# Changes to a minibinder against a bacterial nucleotidyltransferase

The target is a bacterial nucleotidyltransferase.

Target sequence: MQDFSALLKRLAEAGLDFVIIGGFAAVTHGASYVTQDIDICALLTPENVSRLRQALAEWNPRHRMTPQRLSFLQYPADDQPVKNLCLQTDKGVIDILSSVMGVGEFERLKQQAEEIEVDGTRFRVMSLRDLISAKEALGREKDLLTARELRLIAARRNAG

Starting binder: MEKELIEKYAKELAEKYDPDELAEVLEERLREKEGMSEEEIIKFADAFFLYLAFEPDIPLKYR

Folding the sequences together gives this model.
């Protein structure tokens, strides 16, 4: 069962500084898109990995790409930096990236981020311009279709 | 060494396939090309996907 609001609120309450990206970000800008996953960009320092572990602990966070669904509470075991986390939890799938292809690192995204409200809580979301750039850089057919829709949305905003 | 093989397949496959497709392609390659048993494939793939989480120079596709 997916509960995007619960995931986002839990991470915000834990003090994680993040920007919503990907398909959910596209929906917040008005794209006609169905997504079952949450993607965010954040700094994945050891401190923030610890915040994520504490915040998600009761929801059984697992590395979704590993066949044995290795526990995020146990892996990684050491202090080395982490670049991406692809997690399955009891509240849904959440992927956390340290950078966004075609756009850049977290601080760059944060500077351009827009704000949205989800169930009474405000979050940063990737700007429309940056989201278009990200989808075009990914280059899959579905990404290019989404980028085209987002460009139309952007054009209407300028015209109006 | 297993690390060298993980690095080989990460470089060869990770930029080419979506994460969901990557797992399936990797299993097939390990079974057919490396001759691994299902148990060996599971252990290798666990290590492989943890490696991808740490490696800074291998971009992953995202949604």
């Amino acid at each position: 069962m997916q509960d995007f609001s619960a995931l986002l609120k839990r991470l915000a309450e834990a003090g994680l500084d993040f920007v919503i990206i990907g398909g959910f970000a596209a929906v917040t800008h008005g794209a006609s898109y169905v997504t079952q996953d949450i993607d965010i960009c954040a700094l994945l320092t050891p401190e923030n990995v610890s915040r994520l572990r504490q915040a998600l602990a009761e929801w059984n966070p697992r590395h979704r790409m590993t066949p044995q669904r290795l526990s995020f509470l146990q892996y990684p075991a050491d202090d080395q930096p982490v670049k991406n986390l692809c997690l399955q939890t009891d509240k849904g799938v959440i992927d956390i990236l340290s950078s966004v292809m075609g756009v850049g690192e977290f601080e760059r995204l944060k500077q351009q981020a827009e704000e949205i409200e989800v169930d009474g809580t405000r979050f940063r979301v990737m700007s429309l311009r940056d989201l278009i750039s990200a989808k075009e850089a990914l280059g899959r057919e579905k990404d290019l279709l989404t980028a085209r829709e987002l460009r139309l949305i952007a054009a209407r905003r300028n015209a109006g | 060494m297993e690390k060298e093989l993980i690095e080989k397949y990460a470089k060869e496959l990770a930029e080419k396939y979506d994460p969901d497709e990557l797992a399936e392609v990797l299993e097939e390659r390990l079974r057919e090309k490396e001759g691994m048993s299902e148990e060996e494939i599971i252990k290798f793939a666990d290590a492989f996907f943890l490696y991808l989480a740490f490696e800074p120079d291998i971009p992953l596709k995202y949604r």

All structures and binding effects described here are computed rather than measured.

Trial 1. With the starting design as the baseline, the binder changes F49->Y and F54->Y keep predicted affinity about level. Each adds a hydroxyl to a ring on helix 3. Y49 stays on target M65 and also reaches T66, while Y54 keeps target P76 and trades V82 for Q80. Packing is largely preserved, and the starting design remains the current lead.

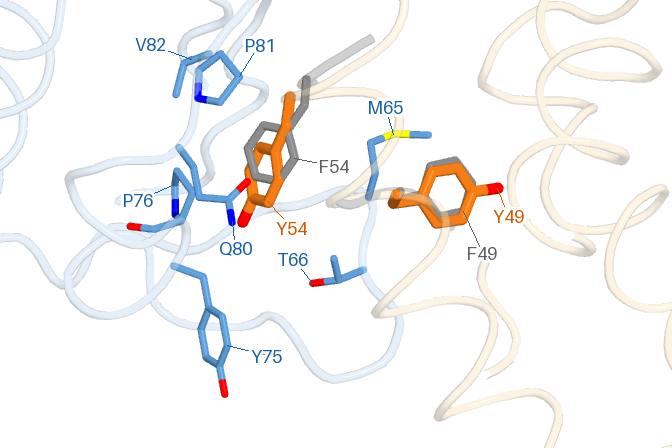
F49->Y and F54->Y near target M65, T66, P76, Q80 and V82, with old side chains gray, new ones orange and target residues blue. Throughout, dashed lines are the polar contacts of just the one model drawn; the description keeps to bonds found in a majority of the models.

Trial 2. With D46->F and K61->R, binding is expected to decrease sharply relative to the current lead. D46, on helix 3, hydrogen-bonds to the side chain and backbone of target Q68, and K61, in the C-terminal loop, lies against target R140. The variant cannot be placed reliably. Phenylalanine cannot form those hydrogen bonds, a plausible cause, although the two changes are not separated.

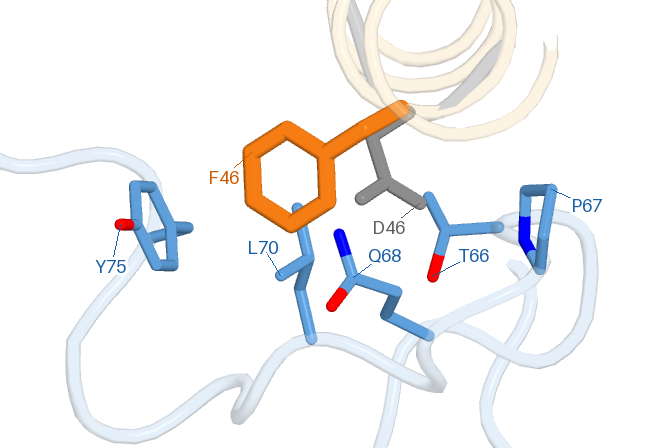
D46->F laid onto the earlier design's pose, near target P67, Q68 and L70.

Trial 3. The binder bearing I42->V and A45->V is predicted to engage the target less tightly than the current lead does. On helix 3, the shorter V42 keeps target Q68 but loses P67, which the bulkier V45 still touches. Elsewhere, binder F54 leaves target V82, and binder R63 loses its salt bridge to target D95, suggesting that the disturbance spreads along the interface.

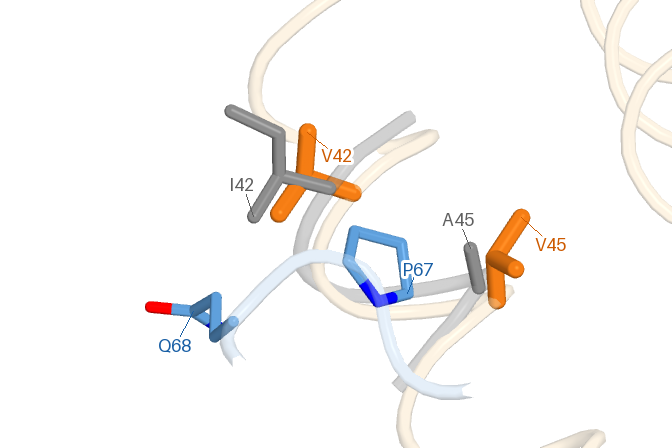
I42->V and A45->V beside target P67 and Q68.

Trial 4. For the L50->S and A53->K variant, computed affinity is far lower than that of the current lead. Both sites are on helix 3, where L50 nestles among target H63, L70 and Y75, and A53 makes backbone hydrogen bonds with target K83 and N84. No dependable binding mode emerges. Serine may leave the leucine's site unfilled, lysine may crowd the closely paired backbones, or both.

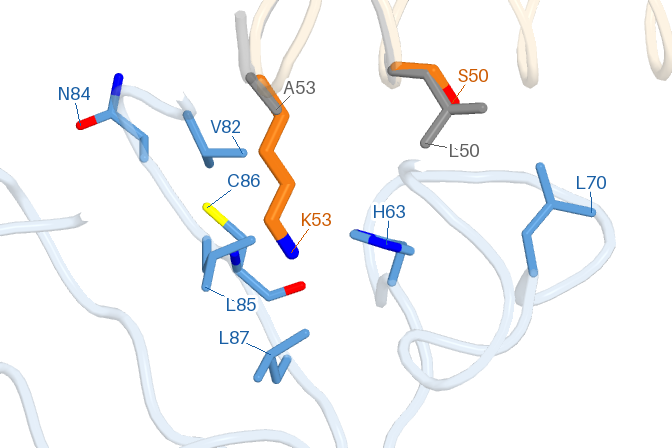
L50->S and A53->K laid onto the earlier design's pose, near target H63, L70, V82 and N84.

Trial 5. After D18->S and L50->H, predicted affinity is much lower. Serine removes the charge that pairs binder loop residue D18 with target R140, and histidine puts a polar ring where leucine meets target H63, L70 and Y75. Either could contribute, and the variant's position is too uncertain to assign new contacts.

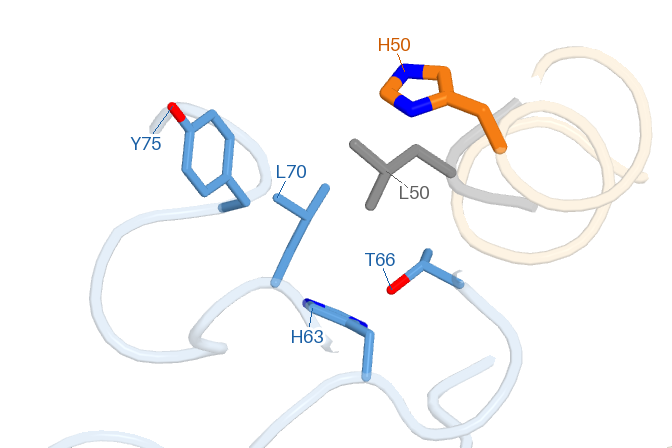
L50->H near target H63, T66, L70 and Y75.

Trial 6. In the prediction, F54->E and K61->E leave the binder holding the target about as tightly as before. E54 still rests on target P76, with Q80 replacing V82, while E61 gives up target R140 and finds no stable partner. Neither the ring at 54 nor the positive charge at 61 appears essential. The current lead is retained.

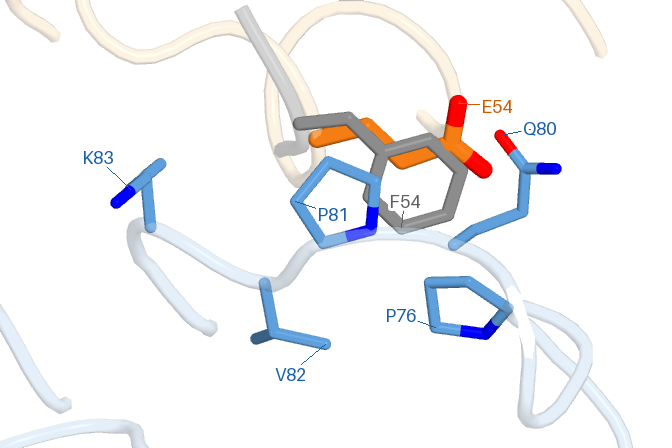
F54->E near target P76, Q80 and V82.

Trial 7. Against the current lead, D46->L and L50->M greatly lower modelled affinity, and no reliable bound structure is obtained. Leucine cannot reproduce the aspartate's hydrogen bonds to target Q68, and flexible methionine may fit target H63, L70 and Y75 less well than branched leucine. Hydrophobic character alone seems insufficient across this pair of positions.

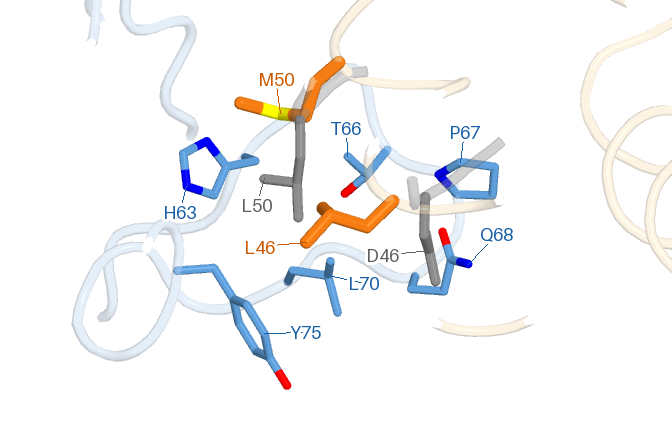
D46->L and L50->M near target H63, Q68, L70 and Y75.

Trial 8. Once F54->V and Y62->Q are introduced, binding is expected to increase. V54 keeps target P76 and exchanges V82 for P81. In the C-terminal loop, Y62 contacts target L97, V100 and L138, and its backbone hydrogen-bonds to target R140. Q62 instead lies against target V100, M101 and L138 and hydrogen-bonds to the M101 backbone, while binder K61 leaves target R140. A slender amide may suit this site by combining packing with a bond to exposed backbone, though neither change is tested alone. Both are carried forward.

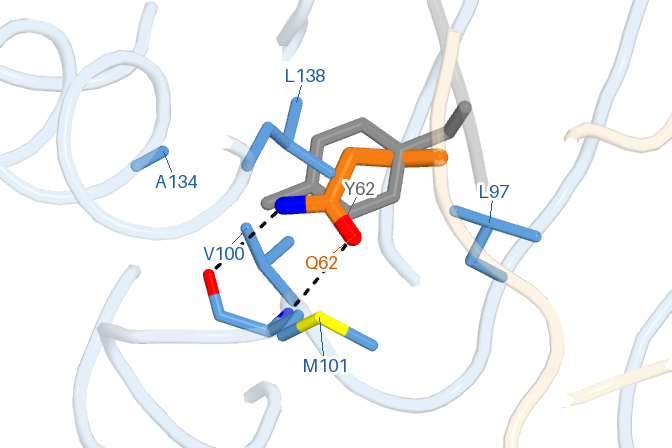
Y62->Q among target L97, V100, M101 and L138.

Trial 9. The binder bearing A23->K and I42->T is predicted to engage the target about as tightly as the current lead does. On helix 2, K23 reaches target M65, where alanine has no lasting contact. T42 keeps target Q68 but loses P67, and binder D18 loses its packing against target R140. These shifts may offset one another or matter little, and neither change is kept.

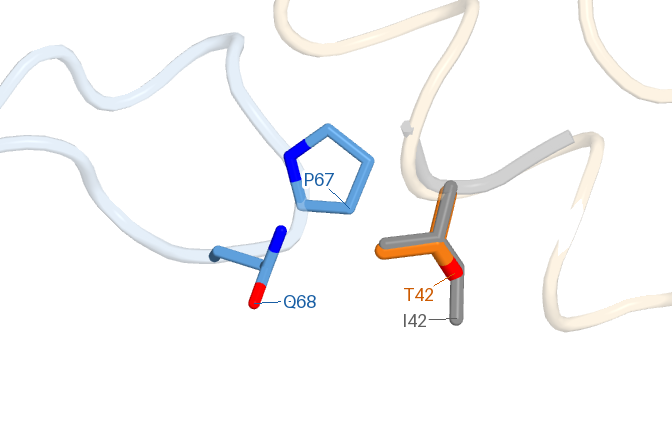
I42->T beside target P67 and Q68.

Trial 10. For the L52->V and P59->Q variant, computed affinity is higher than that of the current lead. Position 52, on helix 3, only grazes target N84 with either side chain. Loop residue P59 has no stable contact in the current lead, whereas Q59 hydrogen-bonds to target S99 and lies against M101. Binder L22 also gains contact with target M65. The glutamine offers the more visible explanation, but an indirect effect of V52 remains possible. This variant becomes the current lead.

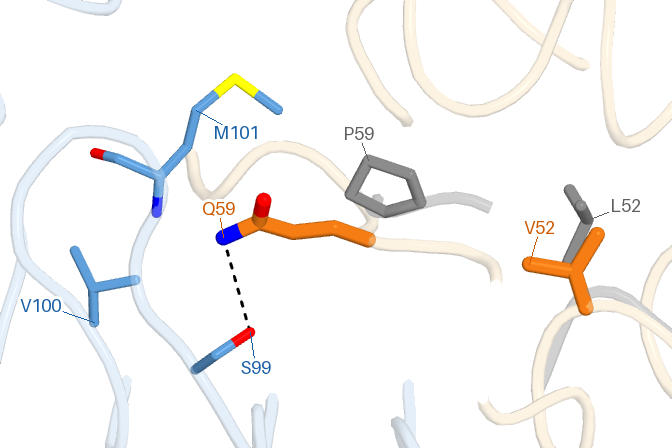
P59->Q and L52->V, with target S99, V100 and M101.

Trial 11. After L22->H and E55->L, predicted affinity is far lower. H22, on helix 2, loses the leucine's contact with target M65, while loop position 55 still only brushes target K83. Binder D20 loses its salt bridge to target R64. Binder Q62 leaves target V100 and bonds to the backbone of target G22 instead of M101. Such scattered losses suggest an altered binder shape or seating.

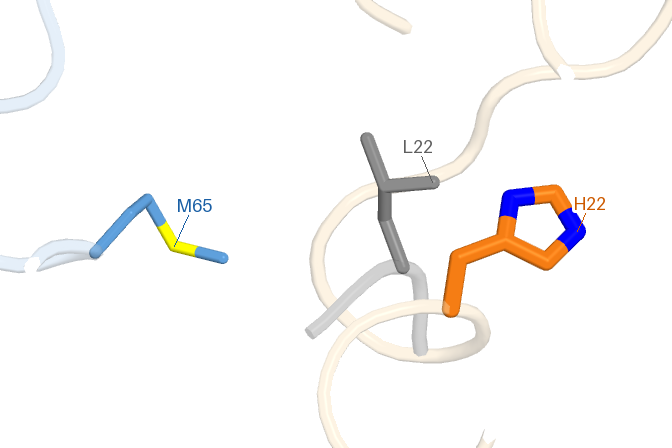
L22->H near target M65.

Trial 12. As modelled, E27->K and K61->T leave binding about as tight as before. K27, on helix 2, loses a marginal contact with target P67. K61 now touches target M101 and L138, whereas T61 keeps L138 and hydrogen-bonds to target R140. Gains elsewhere, including a bond from binder Q59 to the target S99 backbone, may balance losses such as the salt bridge from binder D18 to target R140. The current lead stands.

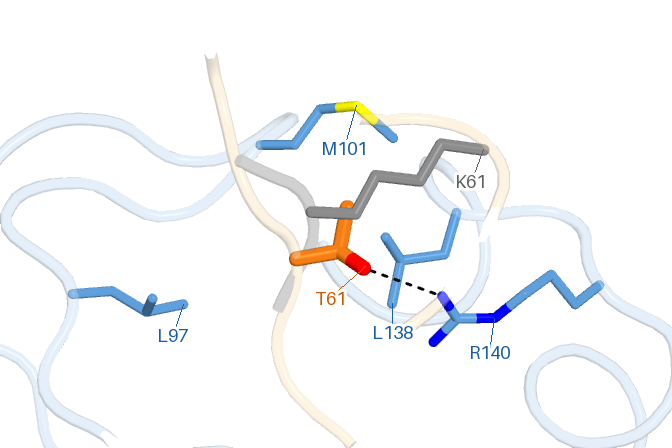
K61->T near target M101, L138 and R140.

Trial 13. Relative to the current lead, D20->Y and Q62->L lower predicted affinity. On helix 2, Y20 replaces a salt bridge to target R64 with a glancing contact. L62 moves from target V100, M101 and L138 to N84, C86 and L97, giving up the hydrogen bond to M101. Binder L22, L60 and K61 also lose contacts. Each change removes a polar interaction, so either could be responsible.

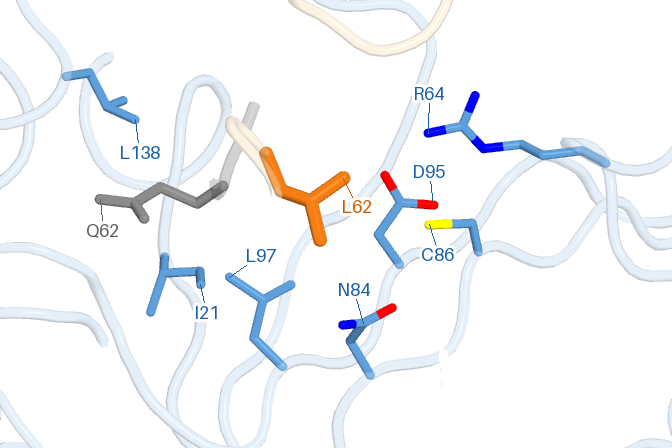
Q62->L near target N84, C86, L97 and L138.

Trial 14. With D18->S and I42->Y, binding is expected to stay about level, and the current lead is retained. S18 loses the salt bridge and scarcely reaches target R140, while Y42 keeps target P67 but not Q68. The salt bridge appears dispensable, which makes L50->H the likelier cause of the drop in trial 5.

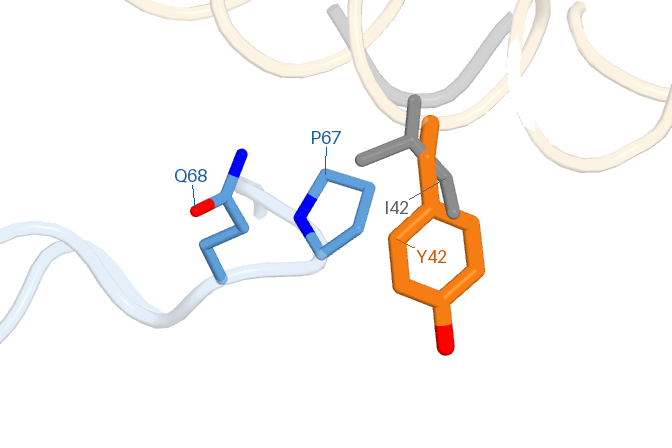
I42->Y beside target P67 and Q68.

Trial 15. The binder bearing D20->N and I42->V is predicted to engage the target about as tightly as the current lead does. N20 turns the salt bridge with target R64 into a hydrogen bond, which seems sufficient. V42 here keeps both target P67 and Q68, and its tolerance casts suspicion on A45->V in trial 3, although the backgrounds differ. Neither change is kept.

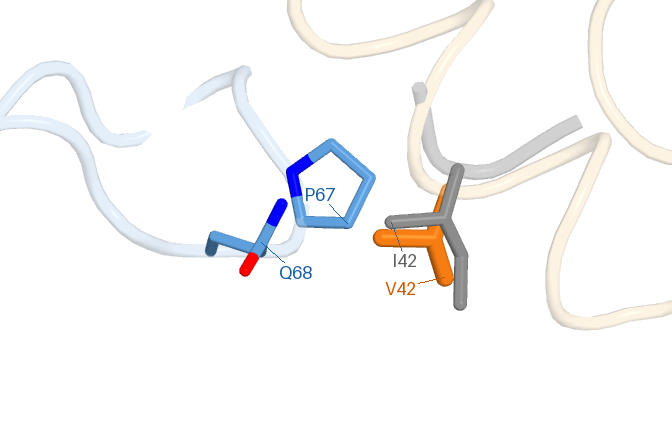
I42->V beside target P67 and Q68.

Trial 16. For the A53->R and Q62->M variant, computed affinity is far lower, and the binder shifts on the target. R53 loses the backbone hydrogen bonds to target K83 and N84 and only skims K83 and S98. M62 leaves target V100 and M101 for I21 and G22, keeps L138, and bonds through its own backbone to target R140. As with lysine in trial 4, a long, charged side chain at 53 may obstruct backbone pairing, but losing the amide at 62 could also contribute.

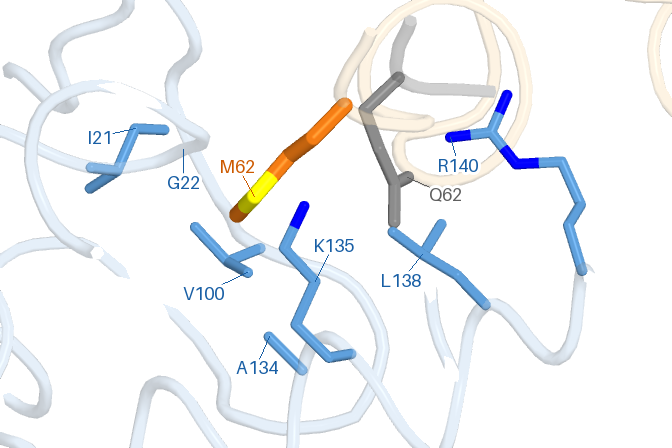
Q62->M, with the old binder laid onto the new pose, near target I21, G22, L138 and R140.

The best design comes from trial 10 and carries L52->V, F54->V, P59->Q and Y62->Q. It is predicted to bind far better than the starting design, and its interface is modelled with confidence.

Final binder: MEKELIEKYAKELAEKYDPDELAEVLEERLREKEGMSEEEIIKFADAFFLYVAVEPDIQLKQR

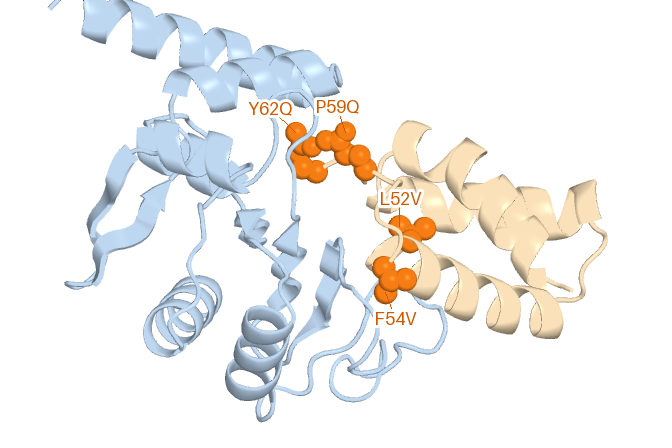
The final complex, with the target pale blue, the binder pale orange and side chains that differ from the start as orange spheres.

The predictions favor a binder anchored by helix 3 and the C-terminal loop, although paired changes make each position's role an inference. On the helix, they favor aspartate at 46 to bond with target Q68, leucine at 50 against target H63, L70 and Y75, and small residues at 45 and 53. In the loop, they favor glutamines at 59 and 62, which pack and hydrogen-bond along target S99 to M101. Binder R63 forms salt bridges with target D37, D39 and D95, but is never varied. On helix 2, they favor leucine at 22 near target M65 and a residue at 20 that can bond with target R64.

Binder positions 18, 42, 54 and 61 appear more permissive. The predictions argue against hydrophobic replacements at 46 or 62, polar residues or methionine at 50, and long, positively charged side chains at 53.